Interviewer: The target is a bacterial addiction module toxin: MYQVILEEPVQRQIRKLDPFVQKRLFRALVKLEKNPRAAGTKKLRGINDLYRLRVGDFRVLYQIEDDKLFVLVVALGHRRDIYRF

The starting nanobody, numbered sequentially, is: QVQLVESGGGLVRTGGSLRLSCAASGSLTGMYIWKWYRQAPGLQREWIATITSGEPIDYASSVEGRFTGSRENEETVYLYLNNLEPEDTAVYYCEVYDILKGESYWGQGTQVTVSS

The predicted pose of the binder on its target:
């Protein structure tokens, strides 16, 4: 079982979202704790240990540290804000 | 600040059952993850179960089928320990993880001792 850790900018982004979107993201982050490589995740080519998960209109960018059982979420972006991904 | 109190531990024989509870100092609404851990003497803390509102409960393979978690409400979770074996002897801990703050809150633990 992994522990999901949000970088501070991601924490601030999530706090600004409406409760329905927060609940959807929460469910997705909990699933990453079970299996950060499950169906619906994508390892980004050319970037070591960097992964992407789509949650509705959002994309979650994260790293996996298997030795310490951490999943570090480094970015959260809306599909309309492709500049971030 | 969240305070957690585990209870329900005790001494039981092999094959026995116990119900552990974890009570929070207040109603935890929001992005909180409840987890059960155990630690036997001289060993590292072992994850046992994860309890999240609206999701199936996850169990470690070592206890799956024998232990059952449940969520009573926003303040309390349970762990039912069935078919206990001597190797289940440990201090059992509850953790609440506030994923938005990256903060963990721990109880002081409850002792479970399984005699042969």
């Amino acid at each position: 079982m992994y522990q999901v850790i949000l970088e501070e900018p991601v924490q601030r982004q999530i706090r600004k979202l409406d409760p329905f979107v927060q609940k959807r993201l929460f469910r997705a982050l909990v699933k990453l704790e079970k299996n950060p490589r499950a169906a619906g995740t994508k390892k980004l080519r050319g970037i070591n240990d960097l992964y992407r998960l789509r949650v509705g209109d959002f994309r979650v960018l994260y790293q996996i540290e298997d030795d310490k059982l951490f999943v570090l979420v480094v970015a959260l972006g809306h599909r309309r804000d492709i500049y971030r991904f | 600040q969240v305070q957690l109190v585990e209870s329900g531990g005790g001494l039981v024989r092999t094959g026995g059952s116990l119900r552990l509870s974890c009570a929070a100092s207040g109603s935890l609404t929001g992005m909180y993850i409840w987890k059960w851990y155990r630690q036997a003497p001289g060993l590292q803390r072992e994850w046992i179960a994860t309890i999240t509102s609206g999701e199936p409960i996850d169990y470690a393979s070592s206890v799956e089928g024998r232990f059952t978690g449940s969520r009573e409400n926003e303040e309390t979770v349970y762990l039912y320990l069935n078919n206990l074996e001597p190797e289940d002897t440990a201090v059992y801990y509850c953790e609440v993880y506030d994923i938005l703050k990256g903060e963990s809150y721990w109880g002081q633990g409850t002792q479970v001792t399984v005699s042969s």

Designer: All structures and binding effects here come from computation, not measurement.

Interviewer: What happens to binding when the nanobody carries Glu95 to Asp? This CDR3 glutamate grazes the target's Gln3.

Designer: Binding probably deteriorates, so the starting design remains the reference. Aspartate makes no lasting contact, perhaps because it is too short.

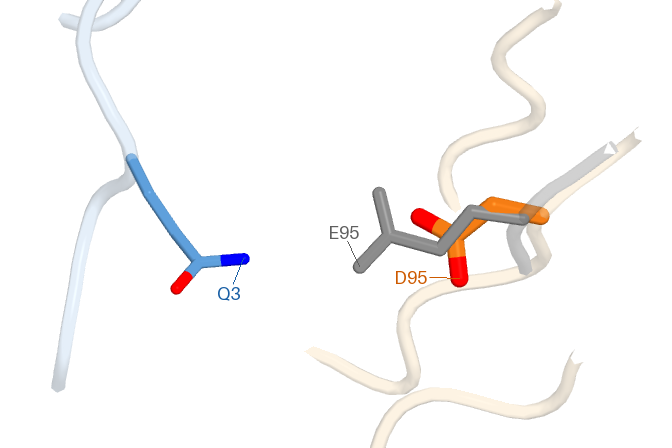
Glu95 to Asp beside the target's Gln3, with the old side chain gray, the new one orange and target residues blue. Each close-up shows one of several predicted models, with close polar atoms joined by dashes; the discussion ignores those that don't recur across predictions.

Interviewer: Glu55 in CDR2 rests against the target's Arg27, and Lys101 in CDR3 brushes its Gln11. With Glu55 to Gln and Lys101 to Tyr, would the complex be more or less stable?

Designer: Much less stable, by prediction, with no reliable binding arrangement. Losing a negative charge near arginine could matter, but the mutations aren't separated.

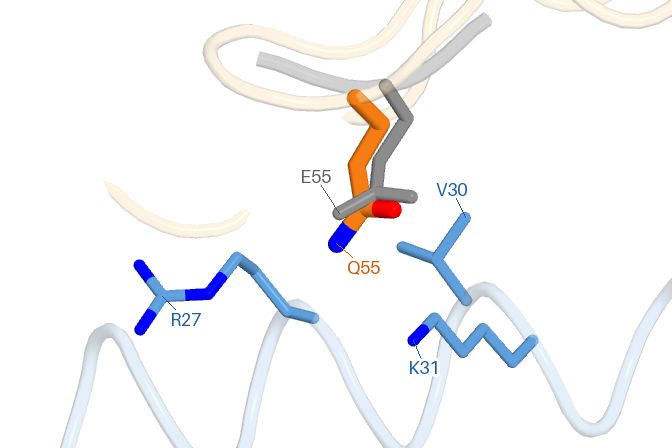
Glu55 to Gln near the target's Arg27, Val30 and Lys31.

Interviewer: Could Pro56 to Ala with Leu100 to Ile weaken the interaction? Pro56 has no steady partner, while Leu100 lies against the target's Ile14 and Arg15.

Designer: Yes, it likely weakens it greatly, and the binder's placement becomes uncertain. Isoleucine branches nearer the backbone and may fit poorly, though removing proline could also loosen CDR2.

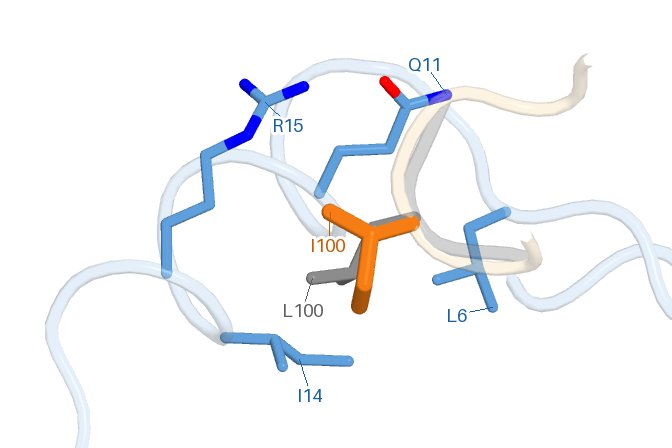
Leu100 to Ile among the target's Leu6, Gln11, Ile14 and Arg15.

Interviewer: Tyr97 in CDR3 touches the target's Gln3 and Val4, hydrogen bonding to the Val4 backbone. What does Tyr97 to Ser do?

Designer: It sharply weakens predicted binding, leaving no dependable model of the complex. Serine keeps a hydroxyl but presumably lacks the reach and surface to engage that strand.

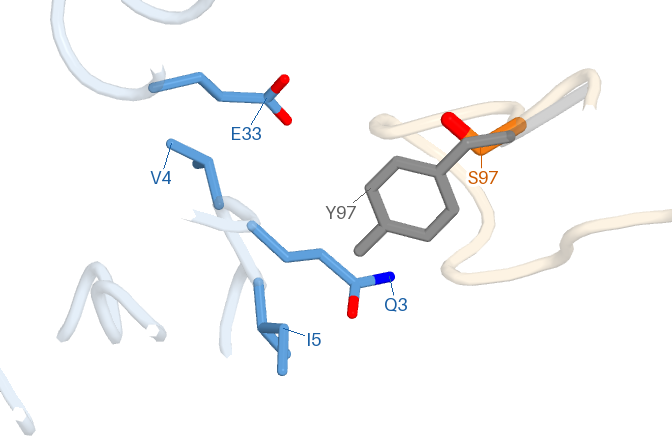
Tyr97 to Ser with the target's Gln3, Val4, Ile5 and Glu33.

Interviewer: Briefly: Lys101 to Gly, at that light contact with the target's Gln11?

Designer: No notable predicted effect, so the reference stays. Glycine skims the target's Gln11 and Arg15. The binder's Leu100 gains a backbone hydrogen bond to Arg15, while its Met31 loses the target's Ile14. The lysine side chain seems dispensable.

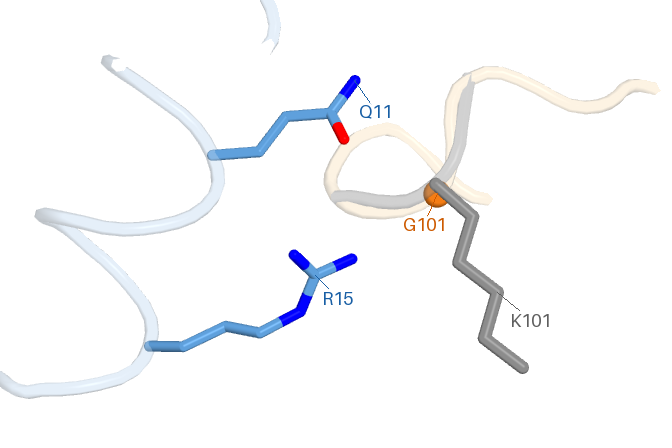
Lys101 to Gly beside the target's Gln11 and Arg15.

Interviewer: What happens with Tyr97 to Val, replacing the ring that meets the target's Gln3 and Val4?

Designer: Binding probably deteriorates severely, and no convincing complex emerges. Like serine, valine is short, so hydrophobicity alone apparently cannot replace tyrosine's reach and hydrogen bond.

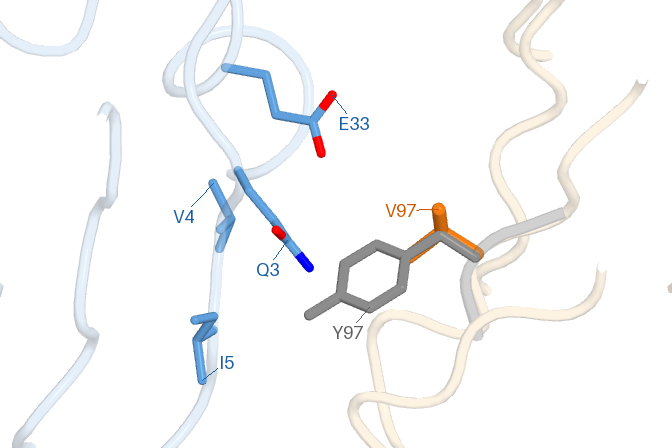
Tyr97 to Val with the target's Gln3, Val4, Ile5 and Glu33.

Interviewer: Tyr32 in CDR1 grazes the target's Phe26, and Ile99 in CDR3 contacts its Val4, Phe26 and Leu29. How stable is the complex with Tyr32 to Asn and Ile99 to Met?

Designer: More stable, by prediction, and this mutant becomes the reference. Asn32 still only grazes Phe26, while Met99 keeps isoleucine's partners and adds the target's Leu6. Leu100 gains the backbone bond to Arg15. Meanwhile, the binder's Met31 and Trp47 lose the target's Ile14 and Met1, respectively, and its Lys35 loses a salt bridge to the target's Glu33. Flexible methionine may fill the hydrophobic patch better, but neither mutation can take sole credit.

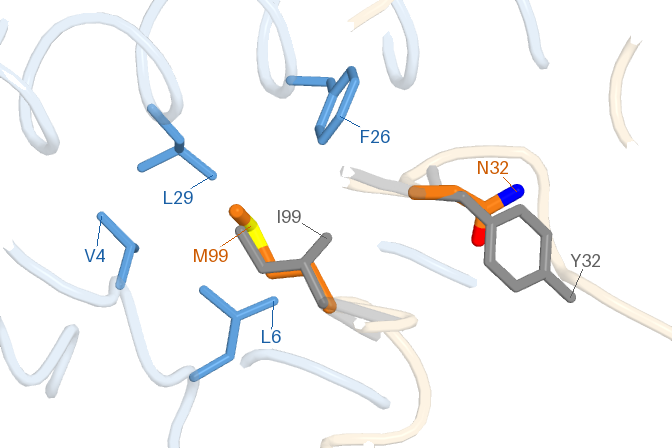
Ile99 to Met and Tyr32 to Asn with the target's Val4, Leu6, Phe26 and Leu29.

Interviewer: Could Asn32 to Tyr with Leu100 to Glu weaken the interaction? Asn32 skims the target's Phe26, and Leu100 now lies against its Gln11, Ile14 and Arg15.

Designer: Yes, likely by a lot, with no trustworthy placement. Despite the nearby arginine, a charge against Ile14 may be costly, although restoring tyrosine could contribute.

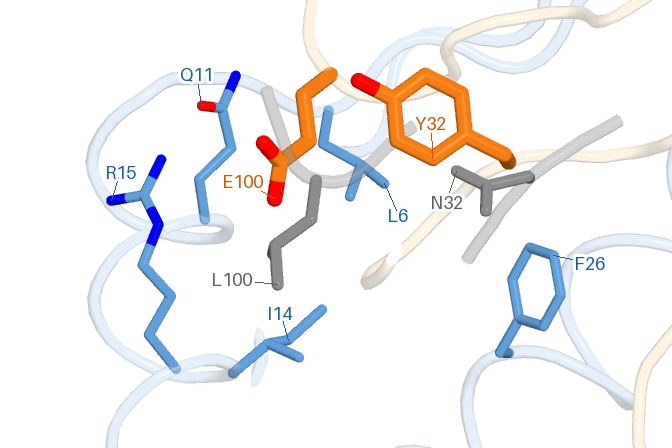
Leu100 to Glu and Asn32 to Tyr with the target's Gln11, Ile14, Arg15 and Phe26.

Interviewer: Thr50 in CDR2 hardly reaches the target's Met1. What does Thr50 to Tyr do?

Designer: It strengthens predicted binding and is carried forward. Tyrosine settles against the target's Met1, Val30 and Lys34 and hydrogen bonds to its Glu33. The ring plausibly fills space threonine leaves empty while offering the carboxylate a polar partner.

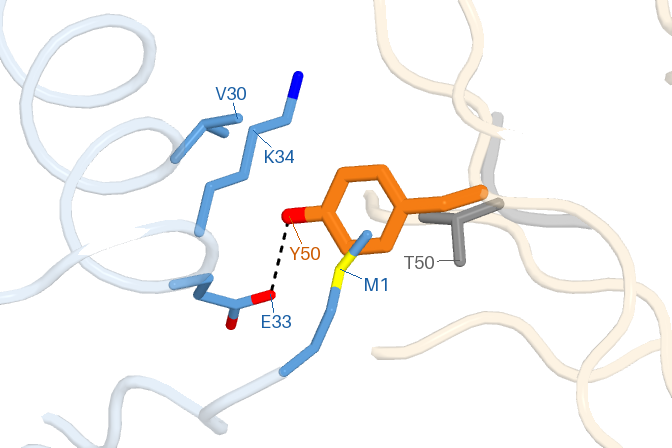
Thr50 to Tyr among the target's Met1, Val30, Glu33 and Lys34.

Interviewer: Briefly: Glu55 to Asp? The glutamate now only brushes the target's Arg27, Val30, Lys31 and Lys34.

Designer: Little predicted effect, and the reference keeps glutamate. Aspartate grazes only Val30, suggesting those light contacts matter little while the charge is retained.

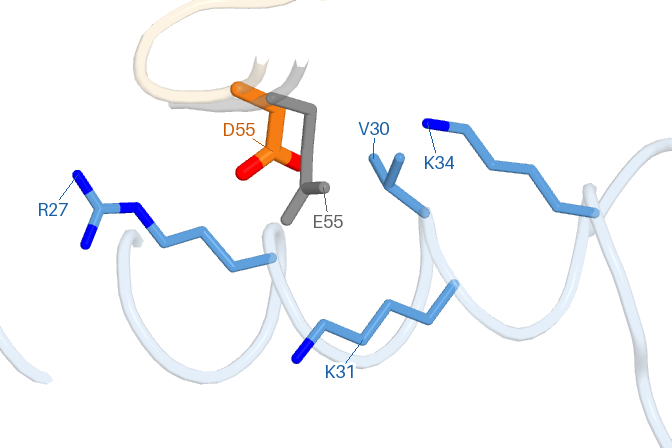
Glu55 to Asp near the target's Arg27, Val30, Lys31 and Lys34.

Interviewer: What happens with Tyr50 to Thr and Met99 to Leu? Tyr50 holds the target's Met1, Val30, Glu33 and Lys34, and Met99 its Val4, Leu6, Phe26 and Leu29.

Designer: Binding probably deteriorates. Leucine keeps methionine's partners, but threonine merely brushes Met1 and Glu33. The binder's Met31 and Lys35 regain their lost contacts, while Leu100 loses the target's Gln11. Removing tyrosine is the likelier cause, given its earlier benefit, though leucine's effect isn't isolated.

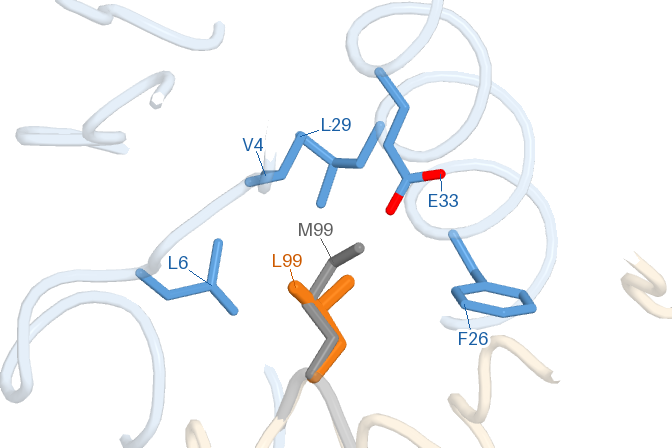
Met99 to Leu with the target's Val4, Leu6, Phe26 and Leu29.

Interviewer: Would Tyr97 to Asn with Leu100 to Tyr make the complex more or less stable? Tyr97 meets the target's Gln3 and Val4 backbone, and Leu100 its Gln11, Ile14 and Arg15.

Designer: Far less stable, by prediction, with no reliable arrangement. Shortening position 97 again could suffice, so the effect of a ring at 100 remains unclear.

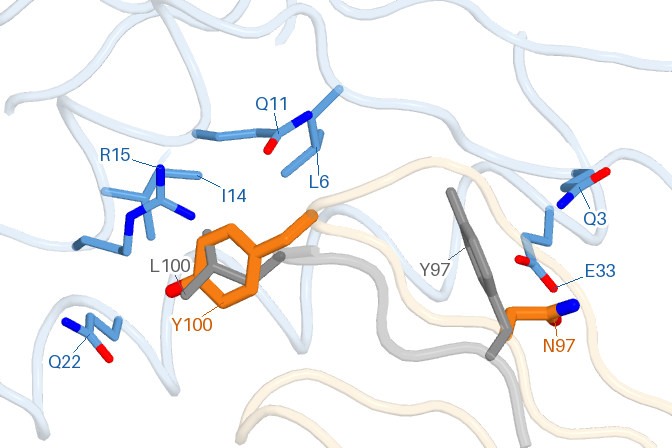
Leu100 to Tyr and Tyr97 to Asn with the target's Gln3, Gln11, Ile14 and Arg15.

Interviewer: Ile33 in CDR1 sits against the target's Phe26 and Val30. Could Ile33 to Leu weaken the interaction?

Designer: Yes, it likely weakens it greatly. Leucine touches the same residues, so the contacts don't explain it. Isoleucine's branching may support the binder's local shape.

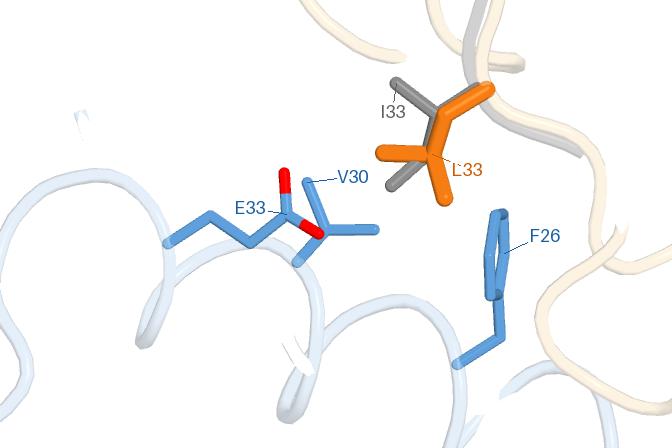
Ile33 to Leu beside the target's Phe26, Val30 and Glu33.

Interviewer: Gly30 in CDR1 has no lasting target contact. What does Gly30 to Phe do?

Designer: It strengthens predicted binding, giving a new reference. Phenylalanine lies against the target's Gln22, Lys23 and Phe26, and the binder's Glu55 forms a salt bridge with the target's Arg27. The ring probably covers previously unused helix surface.

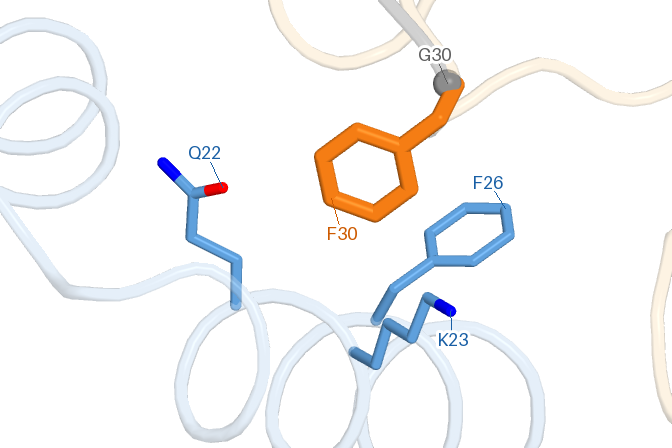
Gly30 to Phe with the target's Gln22, Lys23 and Phe26.

Interviewer: Briefly: Tyr50 to His, where tyrosine touches the target's Met1, Val30 and Lys34 and bonds to its Glu33?

Designer: It's predicted to impair binding. Histidine keeps the hydrogen bond but loses the packing, and the binder's Trp47 and Glu55 let go of the target's Met1 and Arg27, respectively. The larger ring seems to matter beyond the bond.

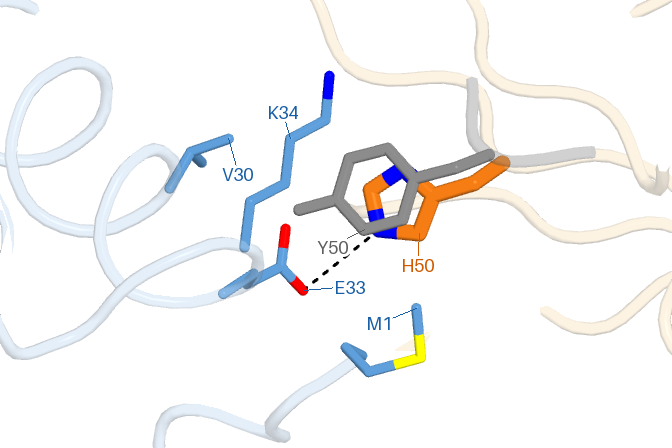
Tyr50 to His among the target's Met1, Val30, Glu33 and Lys34.

Interviewer: Asp58 in CDR2 touches the target's Met1 and forms a salt bridge with its Lys34. What happens with Asp58 to Gly?

Designer: Binding probably deteriorates sharply, and the placement becomes uncertain. Glycine cannot pair with lysine and may also loosen the backbone.

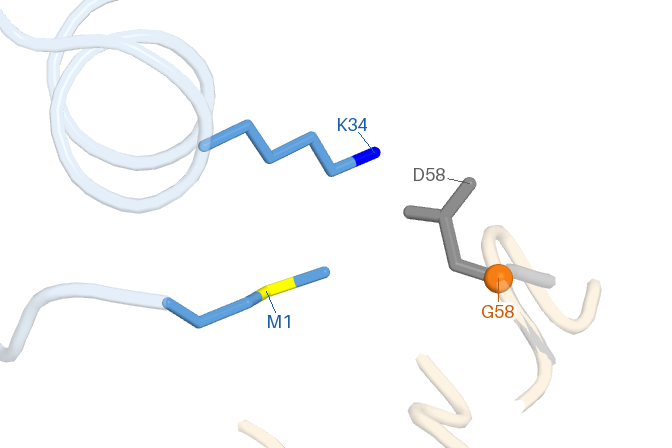
Asp58 to Gly, overlaid on the reference's pose, with the target's Met1 and Lys34.

Interviewer: Which design comes out best?

Designer: The one carrying Gly30 to Phe, Tyr32 to Asn, Thr50 to Tyr and Ile99 to Met. It has a confidently modelled interface and is predicted to bind far better than the start: QVQLVESGGGLVRTGGSLRLSCAASGSLTFMNIWKWYRQAPGLQREWIAYITSGEPIDYASSVEGRFTGSRENEETVYLYLNNLEPEDTAVYYCEVYDMLKGESYWGQGTQVTVSS

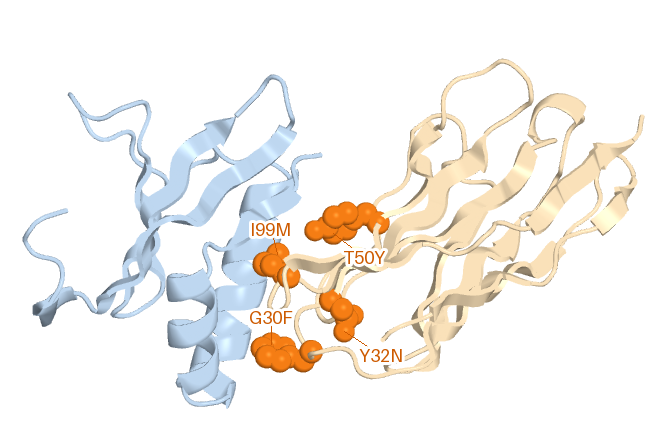
The final complex, with the target pale blue, the binder pale orange and the changed side chains as orange spheres.

Interviewer: What does this target want from a binder?

Designer: The predictions favor hydrophobic coverage of its helices and neighboring strand, backed by polar anchors. That means aromatic Phe30 against the target's Gln22, Lys23 and Phe26, and branched Ile33 beside that same Phe26. Tyr50 supplies both bulk and a bond to the target's Glu33, while Tyr97 reaches its Val4 backbone. Nonpolar Met99 and Leu100 suit the patches around the target's Leu6 and Ile14, though both are varied only alongside other mutations. Acidic Asp58 and, less certainly, Glu55 complement the target's Lys34 and Arg27.

The predictions argue against smaller residues at binder positions 50, 95 and 97, glycine at 58, and assuming that leucine can stand in for isoleucine at 33.